The surface that this binder covers is built mostly from β-strands, with hydrophobic side chains lying among acidic residues and short stretches of loop. It belongs to a DUF2187 domain-containing protein from Lacticaseibacillus, and the binder is a 125-residue nanobody. All structures and binding effects here, however plausible, are computed rather than measured.

The target sequence: MDAITRDAIVACAANGNMEHDFIGQVVKVYENSALVQILEHHADDRMNARELLHQVVISLRQMTVMTPGRPAEEEAAEALESVG

The starting nanobody: QVQLVESGGGSVQAGGSLRLSCAASGSTSRILTLGWFRQAPGKEREGVAALKPVISRTYYADSVKGRFTVSLDNAKNTVYLQMNSLKPEDTALYYCAADIRYGRNVLDPGNVDYWGQGTQVTVSA

A model of the two together, with the target as the first chain:
């Protein structure tokens, strides 16, 4: 299983805010969840996605990496530079 | 390591119907797009129809819209192309295709990651 890191393309399971599975890109990873930019969604979720401003925090257990994001070591290095 | 095996090709008269099947196997969990392309003699390979399984969205070339339907049986990892109202210009070698990379035009053959071997469809006048 690929690590969930920033910029990964993920398949996200339907939840209380989205009625169907959707495709997103990881914006920021937390301990048990991630902020995901909604990229594509089922036609029936158009208004739901719009109400969420195309961003949702979703559990890591509800997503599957489709396209790997930044390597963990590279992401850590970039994060230090940004803070510094 | 995705393998795609097409079937269902054949010969039919104009106005007829055919249903193509494509069984996907191997590392299929990362497939973002499954689709159908075709290549007529002397022409470039062109996109016909595609779907994105995660979001249940389908895409069609204008030349086949309303006549062809792409669908997926997730339990069998099999994508289908139902071709109705066939015309002689639909004659081509039809290829199943899979894409594992996001952000690409789903009907662009240059963006396909895995191809099947193709199945011939011949539509006579």
């Amino acid at each position: 299983m690929d690590a969930i890191t920033r910029d990964a393309i993920v398949a996200c399971a339907a939840n209380g805010n989205m009625e169907h599975d959707f495709i997103g890109q990881v914006v920021k990873v937390y301990e048990n969840s991630a902020l995901v930019q909604i990229l594509e969604h089922h036609a029936d979720d158009r208004m739901n996605a719009r109400e969420l401003l195309h961003q949702v925090v979703i559990s890591l257990r509800q997503m599957t990496v489709m396209t790997p994001g930044r390597p963990a070591e590279e992401e850590a290095a970039e994060a230090l530079e940004s803070v510094g | 390591q995705v393998q795609l095996v097409e079937s269902g090709g054949g010969s039919v008269q104009a106005g007829g119907s055919l249903r193509l099947s494509c069984a996907a196997s191997g590392s299929t969990s990362r497939i973002l797009t499954l689709g159908w392309f075709r290549q007529a003699p002397g022409k470039e390979r062109e996109g016909v129809a595609a779907l994105k399984p995660v979001i249940s969205r389908t895409y069609y070339a204008d030349s086949v819209k309303g006549r062809f339907t792409v669908s997926l049986d997730n339990a069998k990892n099999t994508v289908y192309l139902q071709m109705n109202s066939l015309k002689p210009e639909d004659t081509a070698l039809y290829y199943c295709a899979a894409d594992i990379r996001y952000g690409r035009n789903v009907l662009d053959p240059g963006n396909v990651d895995y191809w099947g071997q193709g199945t011939q469809v011949t539509v006579s006048a």

Numbering runs sequentially along each chain and follows no antibody scheme. In the starting model, the nanobody's CDR1 lies by the target's D2 and M66, CDR2 stretches from A11 and I23 to E40 and H41, and Y102 of CDR3 rests against I9, I23, L39 and E40, hydrogen bonding to E40. This design is the current lead until a trial improves on it.

How does R to F at position 30 alter the interaction with the target? The predicted interaction is diminished. The CDR1 arginine forms a salt bridge with the target's D2, hydrogen bonds to the backbone of M66 and leans on P68. With phenylalanine, the binder cannot be placed reliably. A ring with no charge and no hydrogen-bond donor probably suits this polar spot poorly.

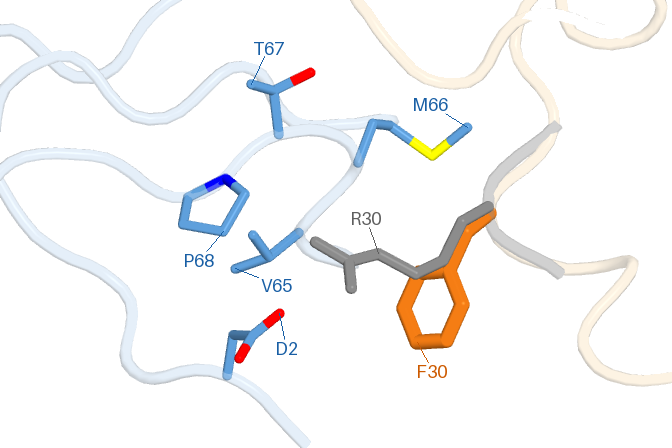
R to F at position 30 near the target's D2, M66 and P68, with the old side chain gray, the new one orange and target residues blue. The close-ups each come from a single predicted structure, whose polar contacts are dashed; the discussion ignores those that don't recur across predictions.

Does I to V at position 31 give better affinity than the current lead has? No, predicted affinity is about equal. Both side chains only graze the target's M66, so trimming a carbon from this CDR1 residue seems to cost little. Isoleucine stays.

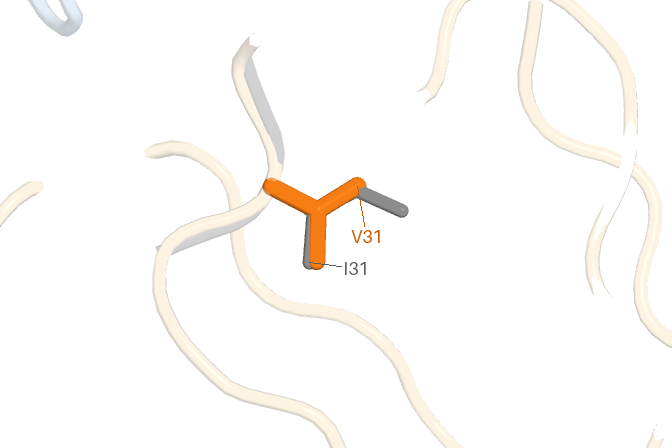
I to V at position 31, with no target residue close enough to be drawn.

Is binding impaired by V to I at position 54? Not at all; it is predicted to be enhanced. The CDR2 valine sits against the target's A11, D21, F22 and I23. Isoleucine keeps A11 and I23 and, in this model, trades D21 and F22 for M66. Its extra carbon plausibly fills the hydrophobic patch better. This variant becomes the current lead.

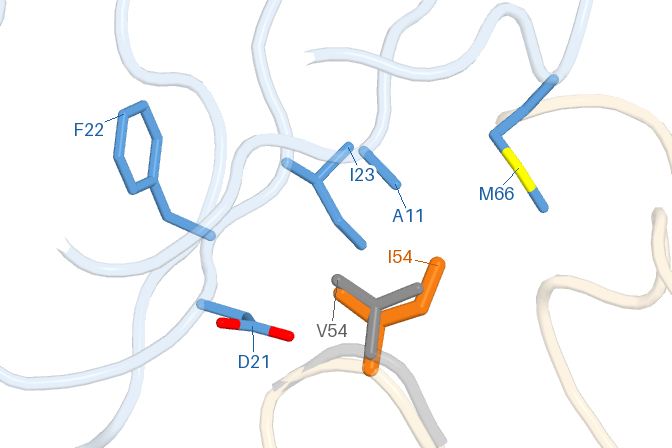
V to I at position 54, among the target's A11, D21, F22, I23 and M66.

Will the target be bound less tightly after R to K at position 30? No, about equally tightly, by prediction. In the current lead, the arginine merely brushes the target's M66 and P68. Lysine makes a salt bridge with D2 and a hydrogen bond to the backbone of V65, yet these bring no clear gain, perhaps because exposed polar groups are already well served by water. The mutation is not adopted here.

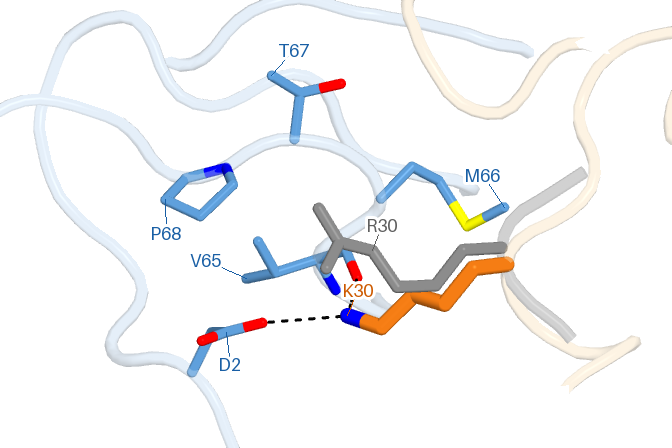
R to K at position 30, near the target's D2, V65, M66 and P68.

If R to K at position 30 and D to M at position 99 were made together, would binding suffer? No, it is expected to improve. Lysine again replaces arginine's glancing contacts with bonds to the target's D2 and V65 backbone, and now also lies against M66. Position 99, in CDR3, has no lasting target contact as either residue. Since lysine alone changes little, the gain points to methionine or to the pairing, possibly through a better-settled loop or less negative charge near an acidic surface. Both mutations enter the current lead.

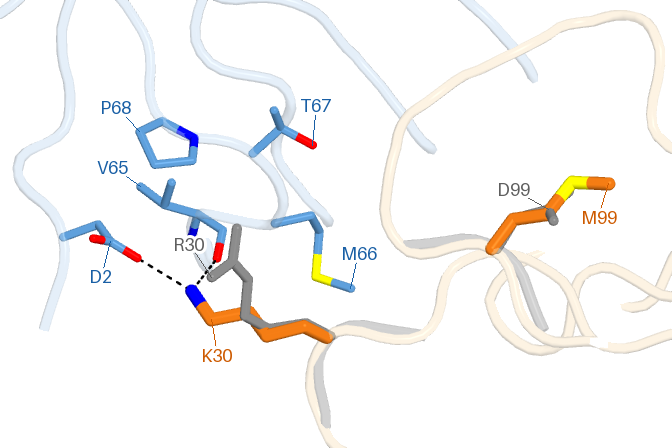
R to K at position 30 and D to M at position 99, with the target's D2, V65 and M66.

Is the interaction likely to be reinforced by K to L at position 30 with I to Y at position 54? No, it is predicted to be severely undermined. The binder's K30 holds the target's D2, V65 and M66, while its I54 now nestles among A11, D21, F22, I23 and M66. The variant yields no trustworthy complex. Leucine cannot make a salt bridge and tyrosine may crowd the patch, but this trial cannot separate their effects.

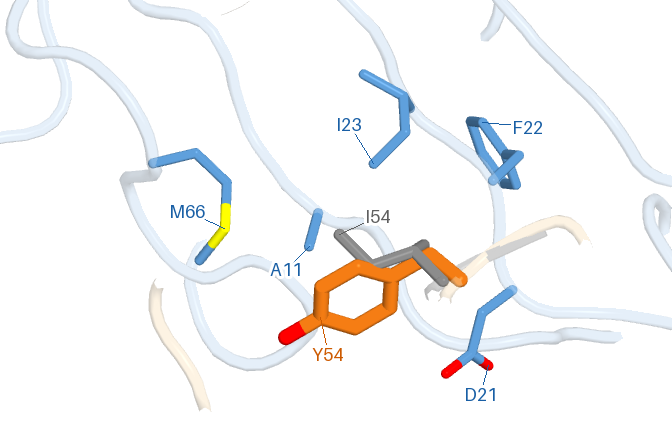
I to Y at position 54, among the target's A11, D21, F22, I23 and M66.

What does R to L at position 101 do to the interaction? It diminishes it in the prediction. This CDR3 arginine only skims the target's T67, and leucine has no persistent contact. Next door, however, the binder's Y102 loses its hydrogen bond to E40. The arginine may help position the loop, or contribute through its positive charge. It is retained.

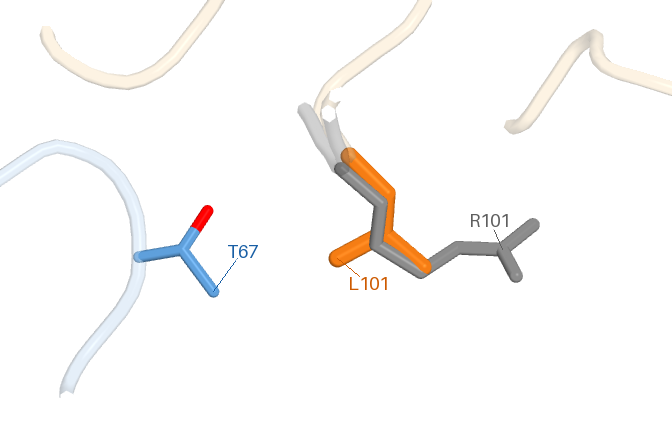
R to L at position 101, beside the target's T67.

Do K to W at position 30 and L to K at position 32 improve on the current lead's affinity? No, computed affinity is far poorer. Tryptophan gives up lysine's contacts with the target's D2, V65 and M66. The new K32 touches M66 as leucine does, but brings a charge to a nonpolar neighbor. Elsewhere, the binder's I54 leaves I23 and its I55 leaves H41, while its Y59 gains a hydrogen bond to E40 and its Y102 reaches M66. The interface appears to shift, and either mutation could be responsible.

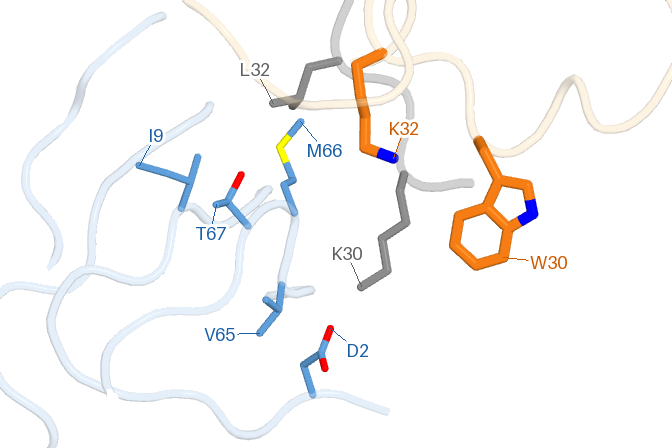
L to K at position 32 and K to W at position 30, with the target's D2, I9, V65 and M66.

Is binding impaired by I to T at position 55? Yes, the predicted impairment is large. The CDR2 isoleucine spans the target's F22, I23, E40 and H41. Threonine keeps E40 and H41 but lets go of the hydrophobic F22 and I23, and the binder's I54 also loses M66. Threonine has similar branching, but is probably too short and polar to cover this surface.

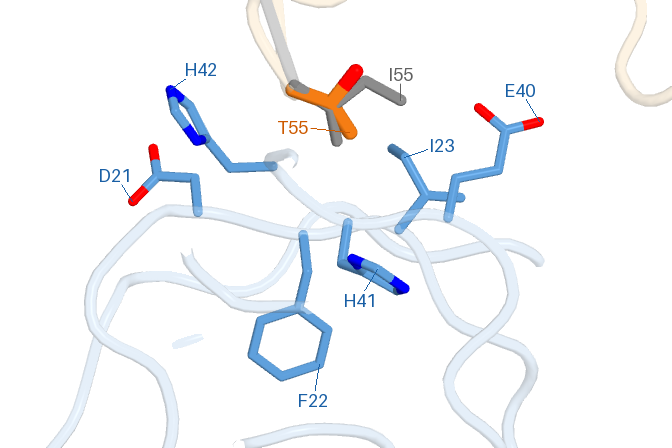
I to T at position 55, by the target's F22, I23, E40 and H41.

Will the target be held less tightly after K to H at position 52? Yes, much less tightly, the prediction says. The CDR2 lysine lies along the target's E40 and forms a salt bridge with it. With histidine, no dependable binding arrangement emerges. Shorter and mostly uncharged at neutral pH, histidine is likely a poor partner for that carboxylate.

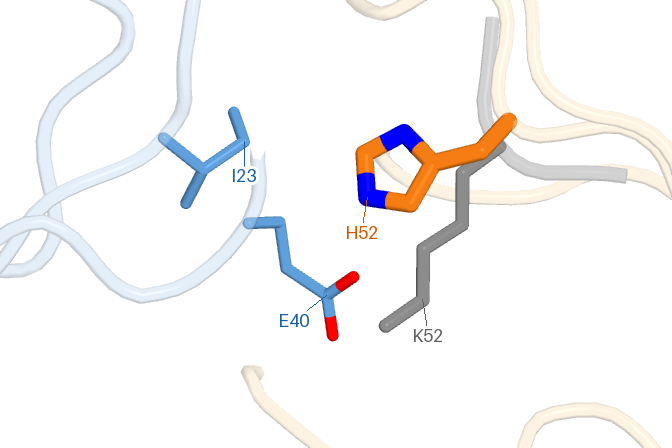
K to H at position 52, near the target's I23 and E40.

If L to V at position 32 were made, would binding suffer? Yes, it is expected to suffer badly. Valine still meets the target's M66, just as leucine does, but the binder's K30 loses its hold on D2, V65 and M66. Leucine's length and shape may brace CDR1 so that the lysine can reach its partners. A mutation can keep its own contact and still disturb a neighbor's.

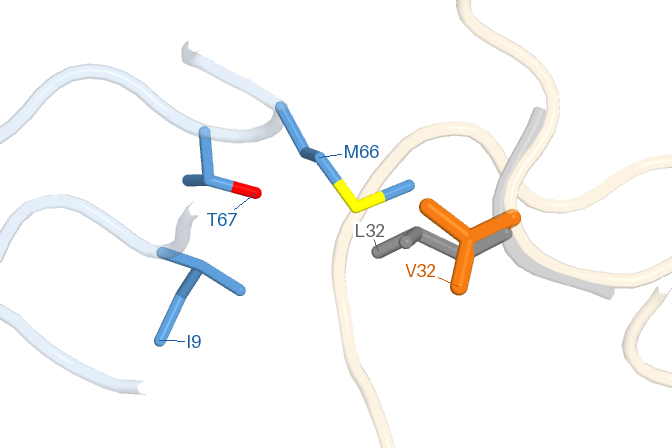
L to V at position 32, near the target's I9, M66 and T67.

Is R to L at position 57 likely to reinforce the interaction? No, the prediction has it greatly undermined. The CDR2 arginine donates a hydrogen bond to the backbone of the target's H41. Leucine's side chain has no donor and makes only marginal contact with H41. Losing that bond, along with a positive charge, probably accounts for the drop.

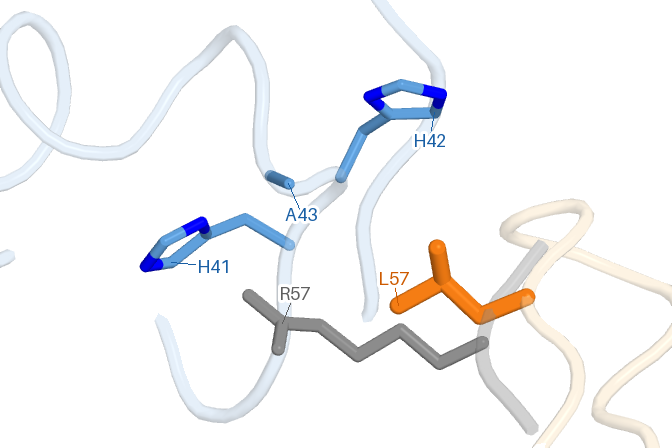
R to L at position 57, beside the target's H41, H42 and A43.

How do I to Y at position 31 and R to N at position 101 alter the interaction? The computed interaction is sharply diminished. The original residues only brush the target's M66 and T67, respectively, yet the variant cannot be positioned with confidence, so direct contacts explain little. Replacing the binder's R101 is also unfavorable with leucine, but the bulky tyrosine may share the blame here.

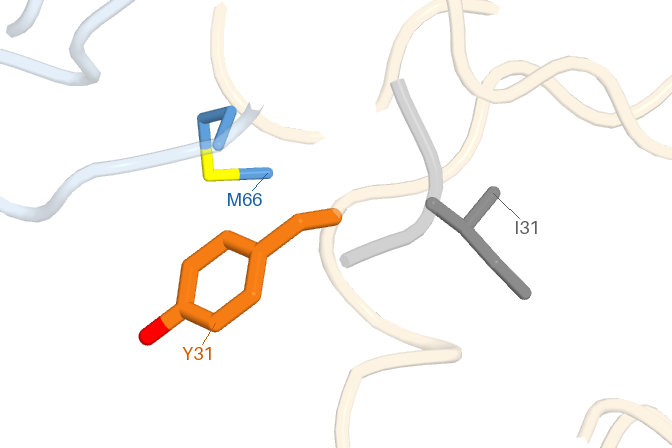
I to Y at position 31 near the target's M66, with the variant laid onto the earlier design's pose.

Does I to F at position 54 give better affinity than the current lead has? No, predicted affinity is far poorer. Isoleucine fits among the target's A11, D21, F22, I23 and M66, whereas phenylalanine leaves the binder without a reliable placement. With isoleucine favored over valine and both aromatic variants faring badly, this site seems to have room for an extra carbon but not for a ring.

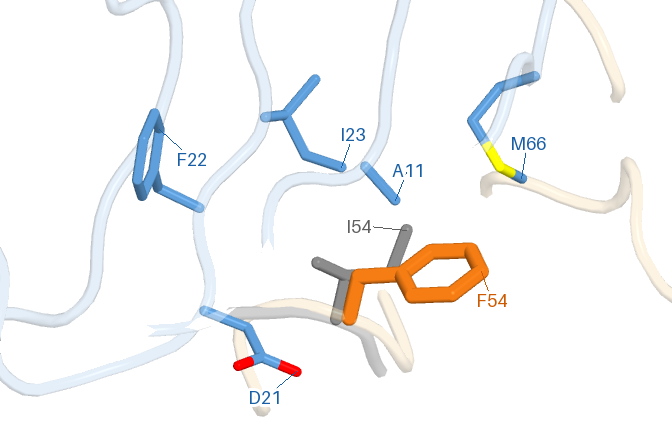
I to F at position 54, among the target's A11, D21, F22, I23 and M66.

Is binding impaired by K to L at position 52 with Y to N at position 59? Yes, heavily, according to the prediction. Leucine abandons the salt bridge to the target's E40 and only grazes I23, and asparagine loses tyrosine's faint touch on E40. The binder's R57 picks up a salt bridge to E40, but its I55 and Y102 slip off I23, and its K30 off M66. The result fits a need for lysine at position 52, though the two CDR2 mutations are not separated here.

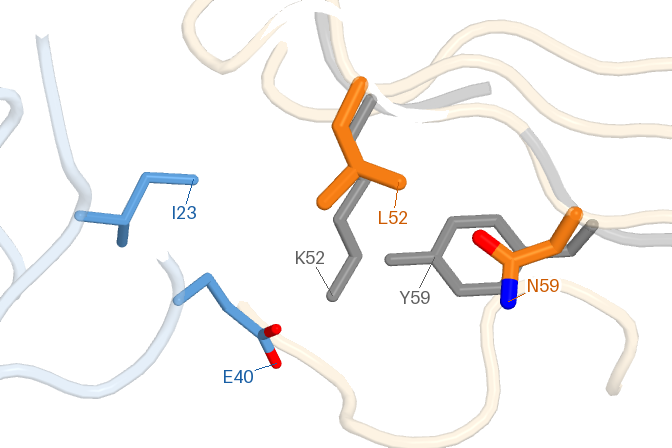
K to L at position 52 and Y to N at position 59, near the target's I23 and E40.

Will the target be bound less tightly after I to L at position 31? No, about equally tightly in the model. Leucine, like isoleucine and valine, hardly reaches the target's M66, so the exact aliphatic shape seems unimportant here. The current lead keeps isoleucine.

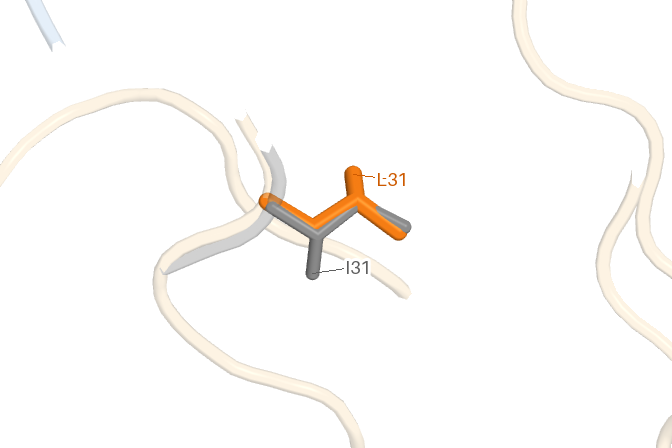
I to L at position 31, with no target residue near enough to be drawn.

If G to T at position 103 were made, would binding suffer? No, it is predicted to improve. The CDR3 glycine has no consistent target contact, and threonine only just reaches the target's E40, but the binder's Y59 gains a hydrogen bond to E40. Threonine restricts the backbone more than glycine does and may steady the loops around that glutamate. The mutation joins the current lead.

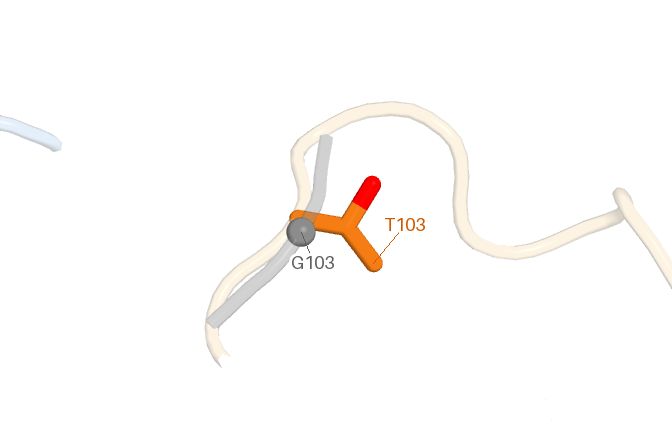
G to T at position 103, with no target residue close enough to be drawn.

Is the interaction likely to be reinforced by R to P at position 104? No, it is predicted to be undermined. In the current lead, this CDR3 arginine runs alongside the target's E40, forms a salt bridge with it and hydrogen bonds to the backbone of L39. Proline can make neither bond and scarcely contacts E40, and the binder's Y59 loses its hydrogen bond to E40 too. Those losses probably explain the decline, and arginine stays.

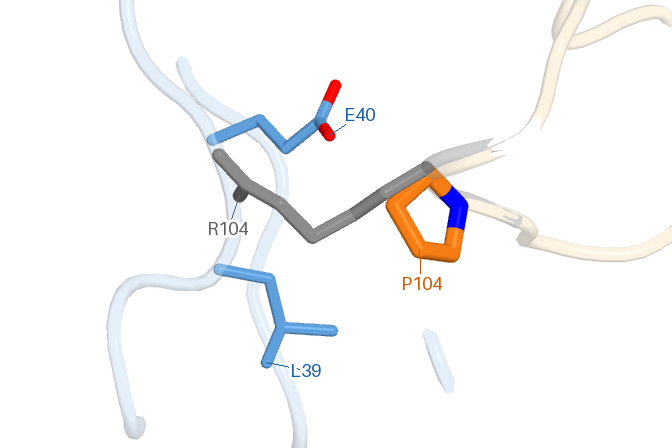
R to P at position 104, beside the target's L39 and E40.

The best design overall carries R to K at position 30, V to I at position 54, D to M at position 99 and G to T at position 103. It is predicted to bind far better than the starting nanobody, with a confidently modelled interface.

Its sequence: QVQLVESGGGSVQAGGSLRLSCAASGSTSKILTLGWFRQAPGKEREGVAALKPIISRTYYADSVKGRFTVSLDNAKNTVYLQMNSLKPEDTALYYCAAMIRYTRNVLDPGNVDYWGQGTQVTVSA

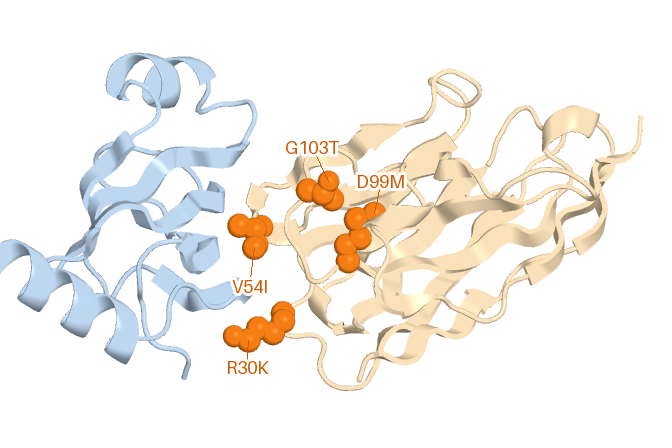
The whole final complex, with the target pale blue, the binder pale orange and the side chains that differ from the start as orange spheres.

What, then, does this target want from a binder? The predictions favor surrounding its E40 with positive charges and hydrogen-bond donors: the binder's K52 and R104 for salt bridges, and Y59 and Y102 for hydrogen bonds. They also favor long, basic side chains at the edges, with the binder's R57 reaching the H41 backbone and its K30 reaching D2 and the V65 backbone, although arginine does about as well at position 30.

Over the target's hydrophobic A11, F22, I23 and M66, they favor closely fitted aliphatic residues, namely isoleucine at binder positions 54 and 55 and leucine at 32, with Y102 covering the target's I9, I23 and L39. Away from the main contacts, they favor threonine at binder position 103, arginine at 101 and methionine at 99, the last tested only alongside K30. Position 31 accepts valine, leucine or isoleucine.

The changes to avoid, on these predictions, are aromatic rings at binder positions 30 and 54, smaller side chains at 32 and 55, and neutral replacements for the basic residues at 52, 57, 101 and 104.